Client: The target is the cell division protein ZapA from Gammaproteobacteria: MSSNVVDIKILDRSYRVMCPDGQETALREAAKQLDERMVETRTSTKLTNMEQIAIMAALNLCHEWISERATERKKIAALEDKISLLQATIEKAIGDPRSEIRQSVKTQAVTENSAENPSNSERE

The starting antibody Fv is: VH: QVQLVQSGAEVKKPGASVKVSCKASGYTFTHFGISWVRQAPGQGLEWMGWIDTLSGSTSYNQKLQGRVTMTTDTSTSTAYMELRSLRSDDTAVYYCARGQWFGPFPLDYWGQGTLVTVSS VL: DIVMTQSPDSLAVSLGERATINCKSSQSLYLEFFEGNALTWYQQKPGQPPKLLIYWASNRDSGVPDRFSGSGSGTDFTLTISSLQAEDVAVYYCQSSYSLPYTFGQGTKLEIK

This is the structural model for those sequences.
Amino acid sequence: MSSNVVDIKILDRSYRVMCPDGQETALREAAKQLDERMVETRTSTKLTNMEQIAIMAALNLCHEWISERATERKKIAALEDKISLLQATIEKAIGDPRSEIRQSVKTQAVTENSAENPSNSERE
Amino acid sequence: QVQLVQSGAEVKKPGASVKVSCKASGYTFTHFGISWVRQAPGQGLEWMGWIDTLSGSTSYNQKLQGRVTMTTDTSTSTAYMELRSLRSDDTAVYYCARGQWFGPFPLDYWGQGTLVTVSS
Amino acid sequence: DIVMTQSPDSLAVSLGERATINCKSSQSLYLEFFEGNALTWYQQKPGQPPKLLIYWASNRDSGVPDRFSGSGSGTDFTLTISSLQAEDVAVYYCQSSYSLPYTFGQGTKLEIK
Repeated sequence: MSSNVVDIKILDRSYRVMCPDGQETALREAAKQLDERMVETRTSTKLTNMEQIAIMAALNLCHEWISERATERKKIAALEDKISLLQATIEKAIGDPRSEIRQSVKTQAVTENSAENPSNSERE
Repeated sequence: QVQLVQSGAEVKKPGASVKVSCKASGYTFTHFGISWVRQAPGQGLEWMGWIDTLSGSTSYNQKLQGRVTMTTDTSTSTAYMELRSLRSDDTAVYYCARGQWFGPFPLDYWGQGTLVTVSS
Repeated sequence: DIVMTQSPDSLAVSLGERATINCKSSQSLYLEFFEGNALTWYQQKPGQPPKLLIYWASNRDSGVPDRFSGSGSGTDFTLTISSLQAEDVAVYYCQSSYSLPYTFGQGTKLEIK
């Protein structure tokens, strides 16, 4: 399979990297993102040692990934709780798992299963 | 160009609360933490705490823990510091300052300060 | 909590002469990974917020004149202004960021003699 050499720049240092065909744009975008983060890290931490700057930039990126994953997991868990509450409400409304539900049973007090997770009831 | 712009001066009575805002611009807000530092008239600087703007995690100076709450609104790039149960010795200029979300780094950019006066 | 003690509390120096401000921490501020001391100097002019002056004990921030220098390590640190100028009248603070809480020295007021 053919491959190309791509030049990337990180903190004013040039690197030549072998790149499979069709991956050049992705590699250049990744290098751009890394360079921007390492520049920001150098400027804000006042570090001058390349290894320290790289480790700090990597920690900042990992922190972002972990936080984004935690946020996504919370959203999924909240949706799952809402689905479970809705499911329980529907089952209470029909009163009977039979294939055909008498409509009067369905319209009787579908009273709350009191939601145990009030955070989903207060959306901004 | 990094800039932190704070809300205006406040006059409060003892027992009240105050909430000071700090709007950040010129950088990615969630890439940095925000510290709050206060300075009573003619006195030195006292670090009040900080907030990790990405996670919302906070660390407060033990002397103020229980009366201070720090929050952020990432959609407006704004940090907030609320101080409750105000006393006359809370009269000070309150600063927000940018730092890292962790570690031993300087506070590199400071807001202009917000004077909070607590008097009966 | 790390106690930061500055000396003197105030200092009057003639224009063009050397000003020396000392800062002592209650424990070492040296961080092995960073190969440096977590000690910062701020300058605060009347009516203004503090401004970052020196970081990592000895590095000048961008735009800070060469007459400012920081030195020291471990527990003993010094800010030196080699030739005092009129615009250097301010209060100077050292700060530890070694651990939380961050702590400041009490400040040193620098005036023209």

Where do they meet?

Consultant: On a mostly helical surface of ZapA, from Arg37 to Ser67, including a loop that carries Lys46 and Leu47. VH covers both ends of this stretch, while VL lies against the loop, Gln52 and Ile55. Both reach Met56. Numbering is sequential along each chain, not by an antibody scheme. Every structure and outcome here is computed, with nothing measured.

Client: What does VH Leu54Val do? That leucine rests against ZapA His63, Glu64 and Ser67.

Consultant: Binding is predicted to stay about the same. Valine reaches the same residues, so a shorter hydrophobic side chain seems sufficient. VH Phe102 also picks up ZapA Leu59. The starting sequence remains the working design.

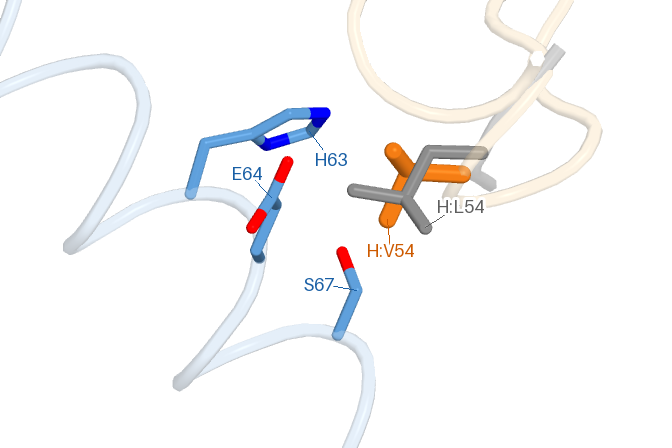
VH Leu54Val beside ZapA His63, Glu64 and Ser67, with the old side chain gray, the new one orange and target residues blue. In every panel, a dashed line is a polar contact in that particular model; the text follows the consensus of the predictions, so the two can differ.

Client: And VH His31Phe/Ser55Arg? His31 lies against ZapA Arg37 and Glu40, hydrogen bonding to the latter, while Ser55 grazes His63.

Consultant: This variant is predicted to diminish binding, so it is dropped. Phe31 touches Arg37 and Glu64 but loses Glu40, and Arg55 settles against His63. A phenyl ring cannot replace histidine's hydrogen bond, which may explain the cost, though the arginine could contribute.

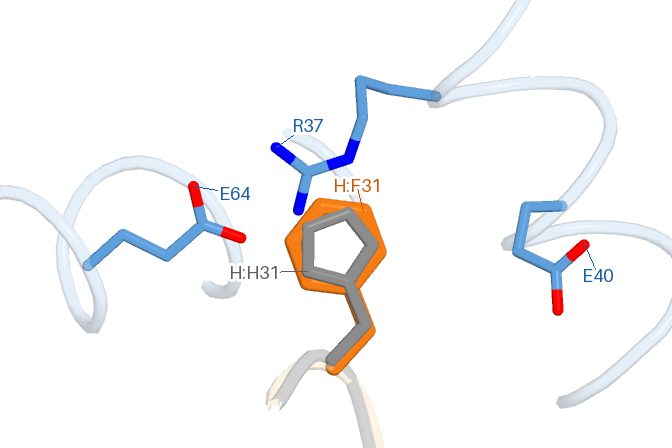
VH His31Phe with ZapA Arg37, Glu40 and Glu64.

Client: How about VH Leu54Glu/VL Phe34Lys? Besides Leu54's patch, that involves Phe34's contacts with ZapA Leu47 and Met56 and its backbone hydrogen bond to Gln52.

Consultant: The pair is predicted to diminish binding and is set aside. Glu54 keeps the leucine's neighbors but brings negative charge near ZapA Glu68. Lys34 retains only Leu47. Charge repulsion and lost hydrophobic cover are both plausible causes.

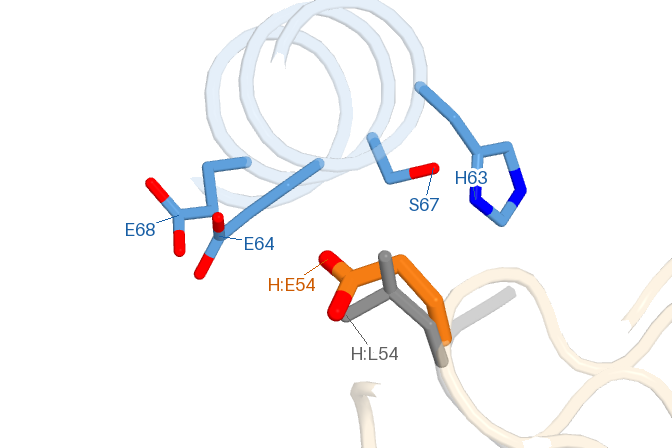
VH Leu54Glu with ZapA His63, Glu64, Ser67 and Glu68.

Client: VL Tyr55, a framework residue, leans on ZapA Lys46. What about Tyr55Phe?

Consultant: Predicted binding holds steady. Phenylalanine meets Lys46 too, suggesting the hydroxyl adds little. The working design keeps tyrosine.

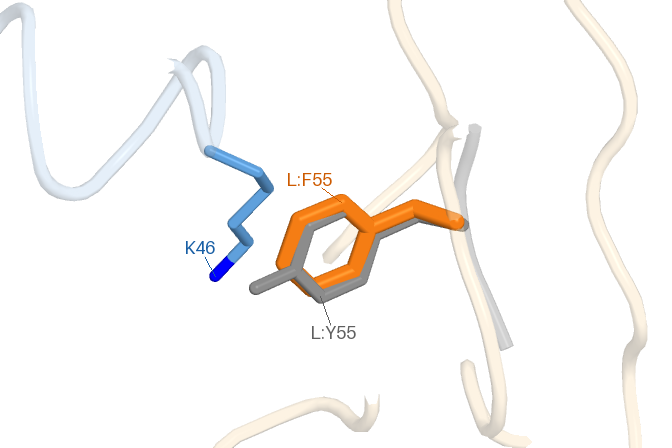
VL Tyr55Phe next to ZapA Lys46.

Client: Take VH Phe32Tyr/VL Phe34Leu. Phe32 sits against ZapA Glu40 and Ser44, and Phe34 against Leu47, Met56 and Gln52.

Consultant: Together they are predicted to diminish binding, and neither is kept. The complex cannot be placed with confidence, so there are no reliable new contacts to explain the result or assign blame.

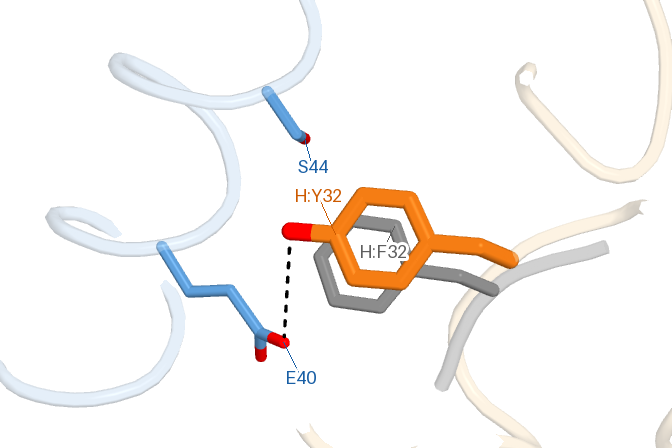
VH Phe32Tyr with ZapA Glu40 and Ser44.

Client: What of VH Asp108Ser, where the aspartate only brushes ZapA Ser44?

Consultant: No real change in binding is predicted, and aspartate stays. Serine skims Ser44 and Lys46, while VL Trp56 loses its Lys46 contact and its hydrogen bond to the backbone of ZapA Thr45. Those interactions appear dispensable here.

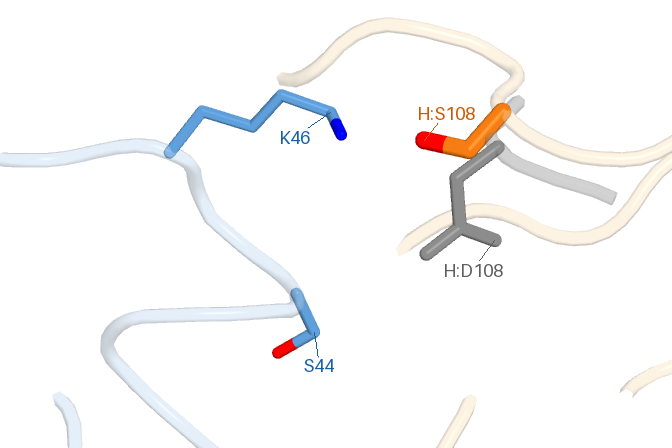
VH Asp108Ser near ZapA Ser44 and Lys46.

Client: Consider VH Phe105Ile/VL Asp61Asn. Phe105 covers ZapA Thr45, Leu47 and Met56, and Asp61 forms a salt bridge with Lys46.

Consultant: Binding is predicted to be much as before, so neither is adopted. Ile105 keeps Thr45 and Met56 but misses Leu47, and neutral Asn61 hardly reaches Lys46. VH Gln100 loses Thr45 as VH Phe102 gains Leu59. The salt bridge may be worth little, or its loss may be offset.

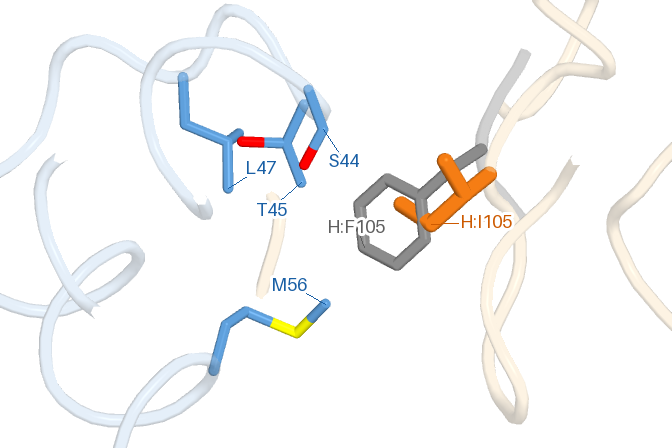
VH Phe105Ile with ZapA Ser44, Thr45, Leu47 and Met56.

Client: And a larger ring over those same Thr45, Leu47 and Met56 residues, VH Phe105Trp?

Consultant: That leaves predicted binding level, and phenylalanine stays. Tryptophan covers the same patch and VH Phe102 gains Leu59, but VH Gln100 and VL Trp56 both lose their interactions with Thr45, and Trp56 also leaves Lys46. The position seems to accept hydrophobic side chains of varied size without rewarding bulk.

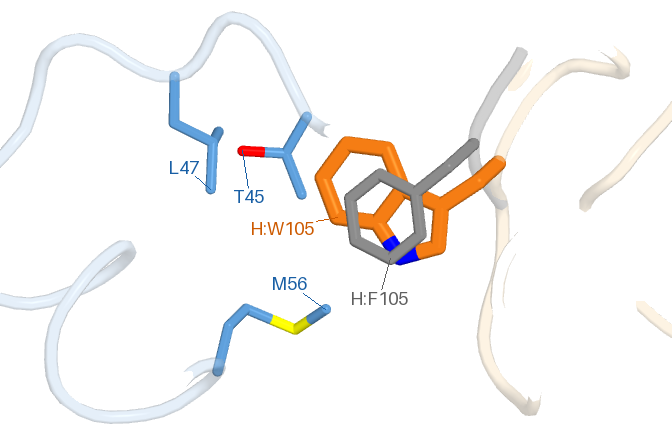
VH Phe105Trp against ZapA Thr45, Leu47 and Met56.

Client: What happens with VL Phe34Ile alone, given the ring's contacts with ZapA Leu47, Met56 and Gln52?

Consultant: The prediction is for essentially unchanged binding, and it is not taken up. Isoleucine merely grazes Gln52. VH Phe105 loses Leu47, VL Phe33 loses Ile55 and VL Trp56 loses its Thr45 bond, while VH Phe102 gains Leu59. The contacts don't explain this tolerance, but it cautions against blaming the earlier pairs simply on removing this ring.

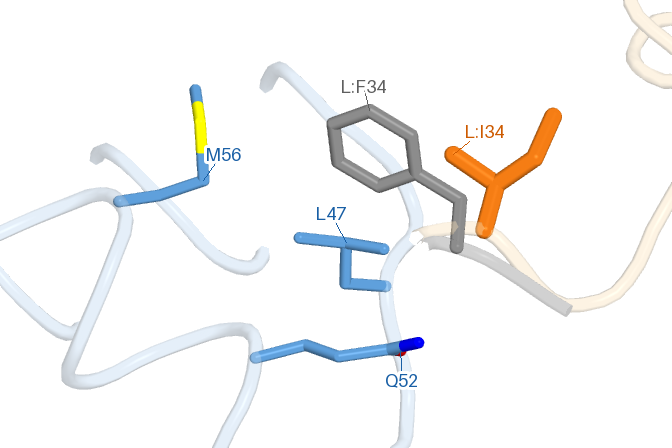
VL Phe34Ile with ZapA Leu47, Gln52 and Met56.

Client: VL Leu31 has no persistent contact with ZapA. How does Leu31His fare?

Consultant: It is predicted to boost binding, and this variant becomes the working design. Histidine makes no lasting target contact either. VH Phe102 gains Leu59 and VL Trp56 loses its Thr45 bond, but both shifts also occur in neutral variants. An indirect effect on CDR-L1, the loop carrying VL Phe33 and Phe34, is possible, though the contacts don't establish it.

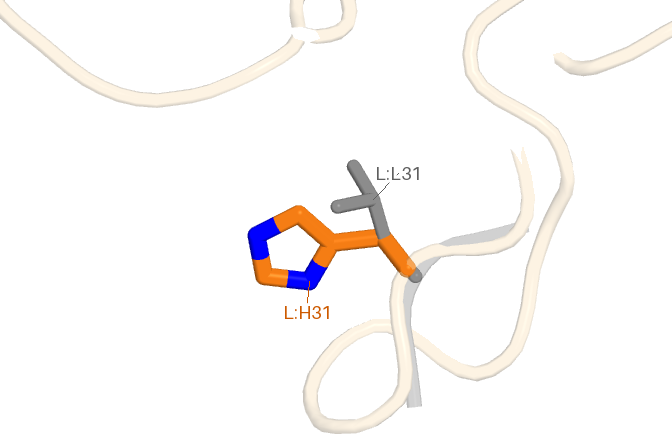
VL Leu31His, with no target residue close enough to be drawn.

Client: On that background, what about VL Asp61Glu, at the salt bridge to ZapA Lys46?

Consultant: Predicted binding is about equal. Glutamate preserves the bridge, so either length of acid apparently serves. Aspartate is retained.

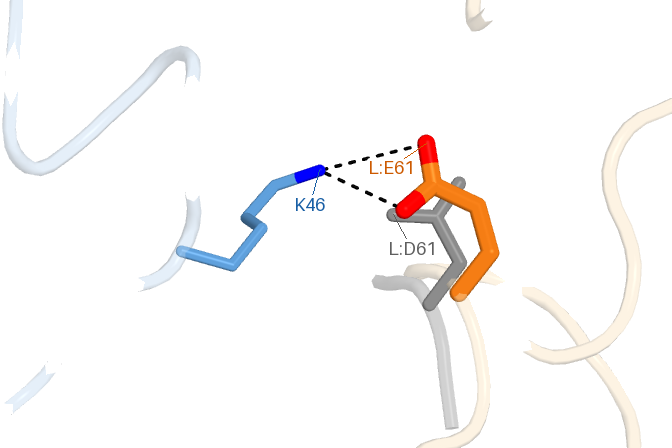
VL Asp61Glu beside ZapA Lys46.

Client: And VH Arg98Tyr? The arginine makes only glancing contact with ZapA Ser44.

Consultant: The substitution is predicted to diminish binding and is discarded. Tyrosine has no consistent target contact. Yet VH Gln100 gains a hydrogen bond to ZapA Asn60, VH Pro106 meets Lys46, and VH Asp108 forms a salt bridge with that lysine. These gains don't explain the decline. Arginine at the base of CDR-H3 often supports the loop's shape, and may do so here.

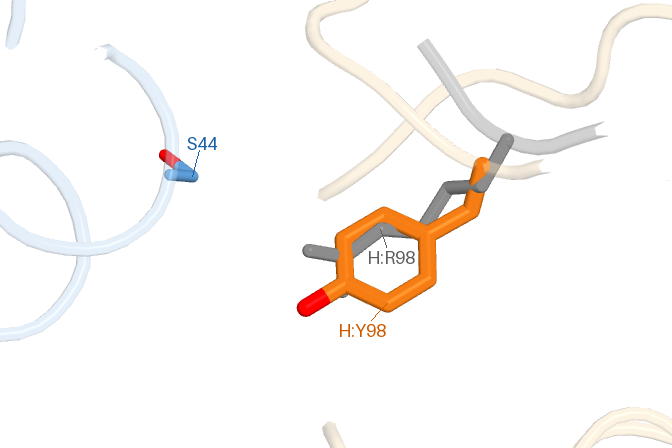
VH Arg98Tyr near ZapA Ser44.

Client: What about VH Phe102Leu/VL Tyr55His? Phe102 now lies on ZapA Met56 and Leu59, and Tyr55 on Lys46.

Consultant: No clear shift in binding is predicted, so the working design stands. Leu102 only skims its partners, while His55 still meets Lys46. VH Gln100 bonds to Asn60, VH Pro106 reaches Lys46, and VL Phe34 replaces Phe33 in nestling against Gln52. These adjustments may compensate for the smaller side chain at VH 102.

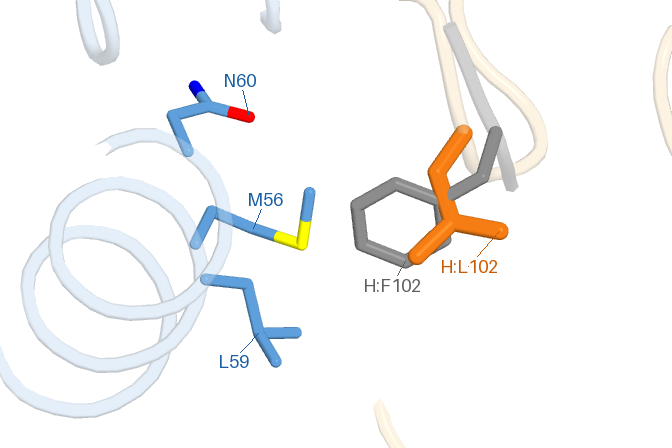
VH Phe102Leu with ZapA Met56, Leu59 and Asn60.

Client: How does VH Leu54Met/Trp101Ile do? Leu54 touches ZapA His63, Glu64 and Ser67, while Trp101 touches His63 and hydrogen bonds to Asn60.

Consultant: This combination is predicted to boost binding, and both substitutions join VL His31 in the working design. Met54 keeps the same neighbors, and Ile101 holds His63 without the Asn60 bond. VH Asp52 and Phe102 now press against His63 too, with Phe102 leaving Met56. VH His31 trades a hydrogen bond to Glu64, present in the previous working design, for one to Arg37. Removing the bulky indole may let the loops close around His63, but neither substitution is isolated, so the credit belongs to the pair.

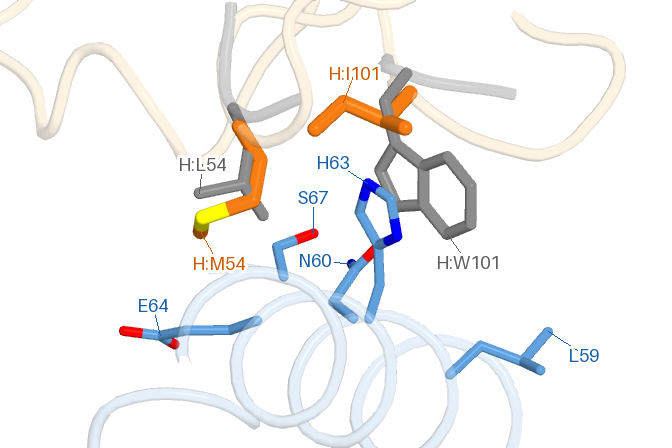
VH Leu54Met/Trp101Ile with ZapA Leu59, Asn60, His63, Glu64 and Ser67.

Client: With those in place, what does VL Asp61Glu do to the pairing with ZapA Lys46?

Consultant: Binding is again predicted to be little changed. The salt bridge persists, and the extra reach seems to offer nothing, so aspartate stays.

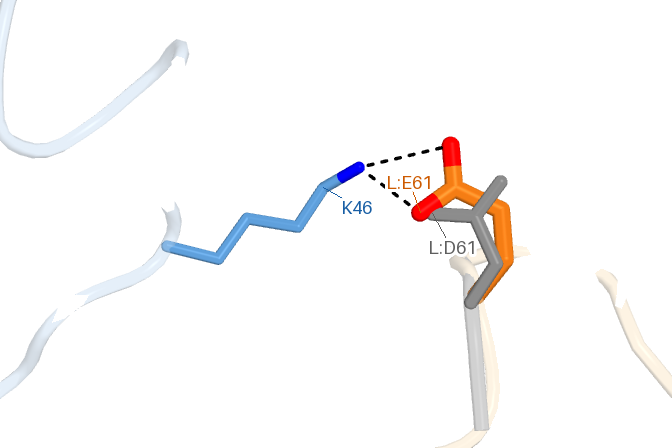
VL Asp61Glu with ZapA Lys46.

Client: Which design is best overall?

Consultant: The one carrying VH Leu54Met/Trp101Ile and VL Leu31His. It is predicted to boost binding greatly over the start, although its modelled interface is only moderately confident.

Its sequence is: VH: QVQLVQSGAEVKKPGASVKVSCKASGYTFTHFGISWVRQAPGQGLEWMGWIDTMSGSTSYNQKLQGRVTMTTDTSTSTAYMELRSLRSDDTAVYYCARGQIFGPFPLDYWGQGTLVTVSS VL: DIVMTQSPDSLAVSLGERATINCKSSQSLYHEFFEGNALTWYQQKPGQPPKLLIYWASNRDSGVPDRFSGSGSGTDFTLTISSLQAEDVAVYYCQSSYSLPYTFGQGTKLEIK

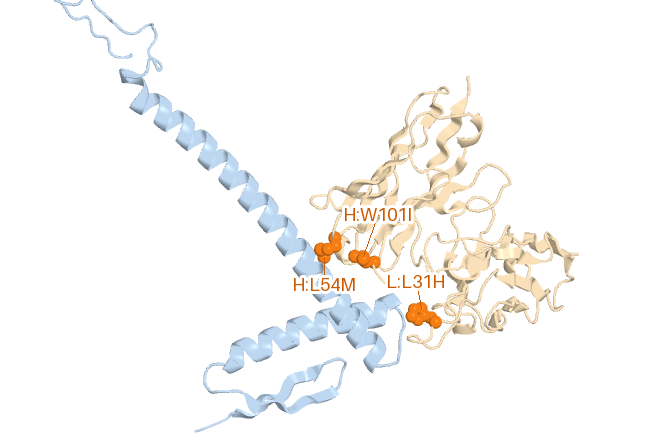
The whole final complex, with ZapA pale blue, the Fv pale orange and side chains that differ from the start as orange spheres.

Client: So what does ZapA want from a binder?

Consultant: The predictions favor surrounding ZapA His63 with hydrophobic side chains, here VH Met54, Ile101 and Phe102, plus a hydrogen bond from VH Asp52. Arg37, Glu40 and Ser44 suit the polar partners VH His31 and Gln100, with VH Phe32 alongside.

The patch spanning ZapA Thr45, Leu47, Ile55 and Met56 takes hydrophobic cover from VH Phe105 and VL Phe33 and Phe34, with latitude in size at VH 105 and VL 34. The backbone of those VL residues bonds to Gln52. Lys46 accepts a ring at VL 55 and either acid at VL 61, though the salt bridge seems optional.

Away from direct contact, the predictions favor histidine over leucine at VL 31 and arginine over tyrosine at VH 98. They also suggest avoiding an acid at VH 54, near ZapA Glu68, and the loss of hydrogen bonding at VH 31, along with the VH Phe32Tyr/VL Phe34Leu combination. Each of those three cautions rests on paired substitutions.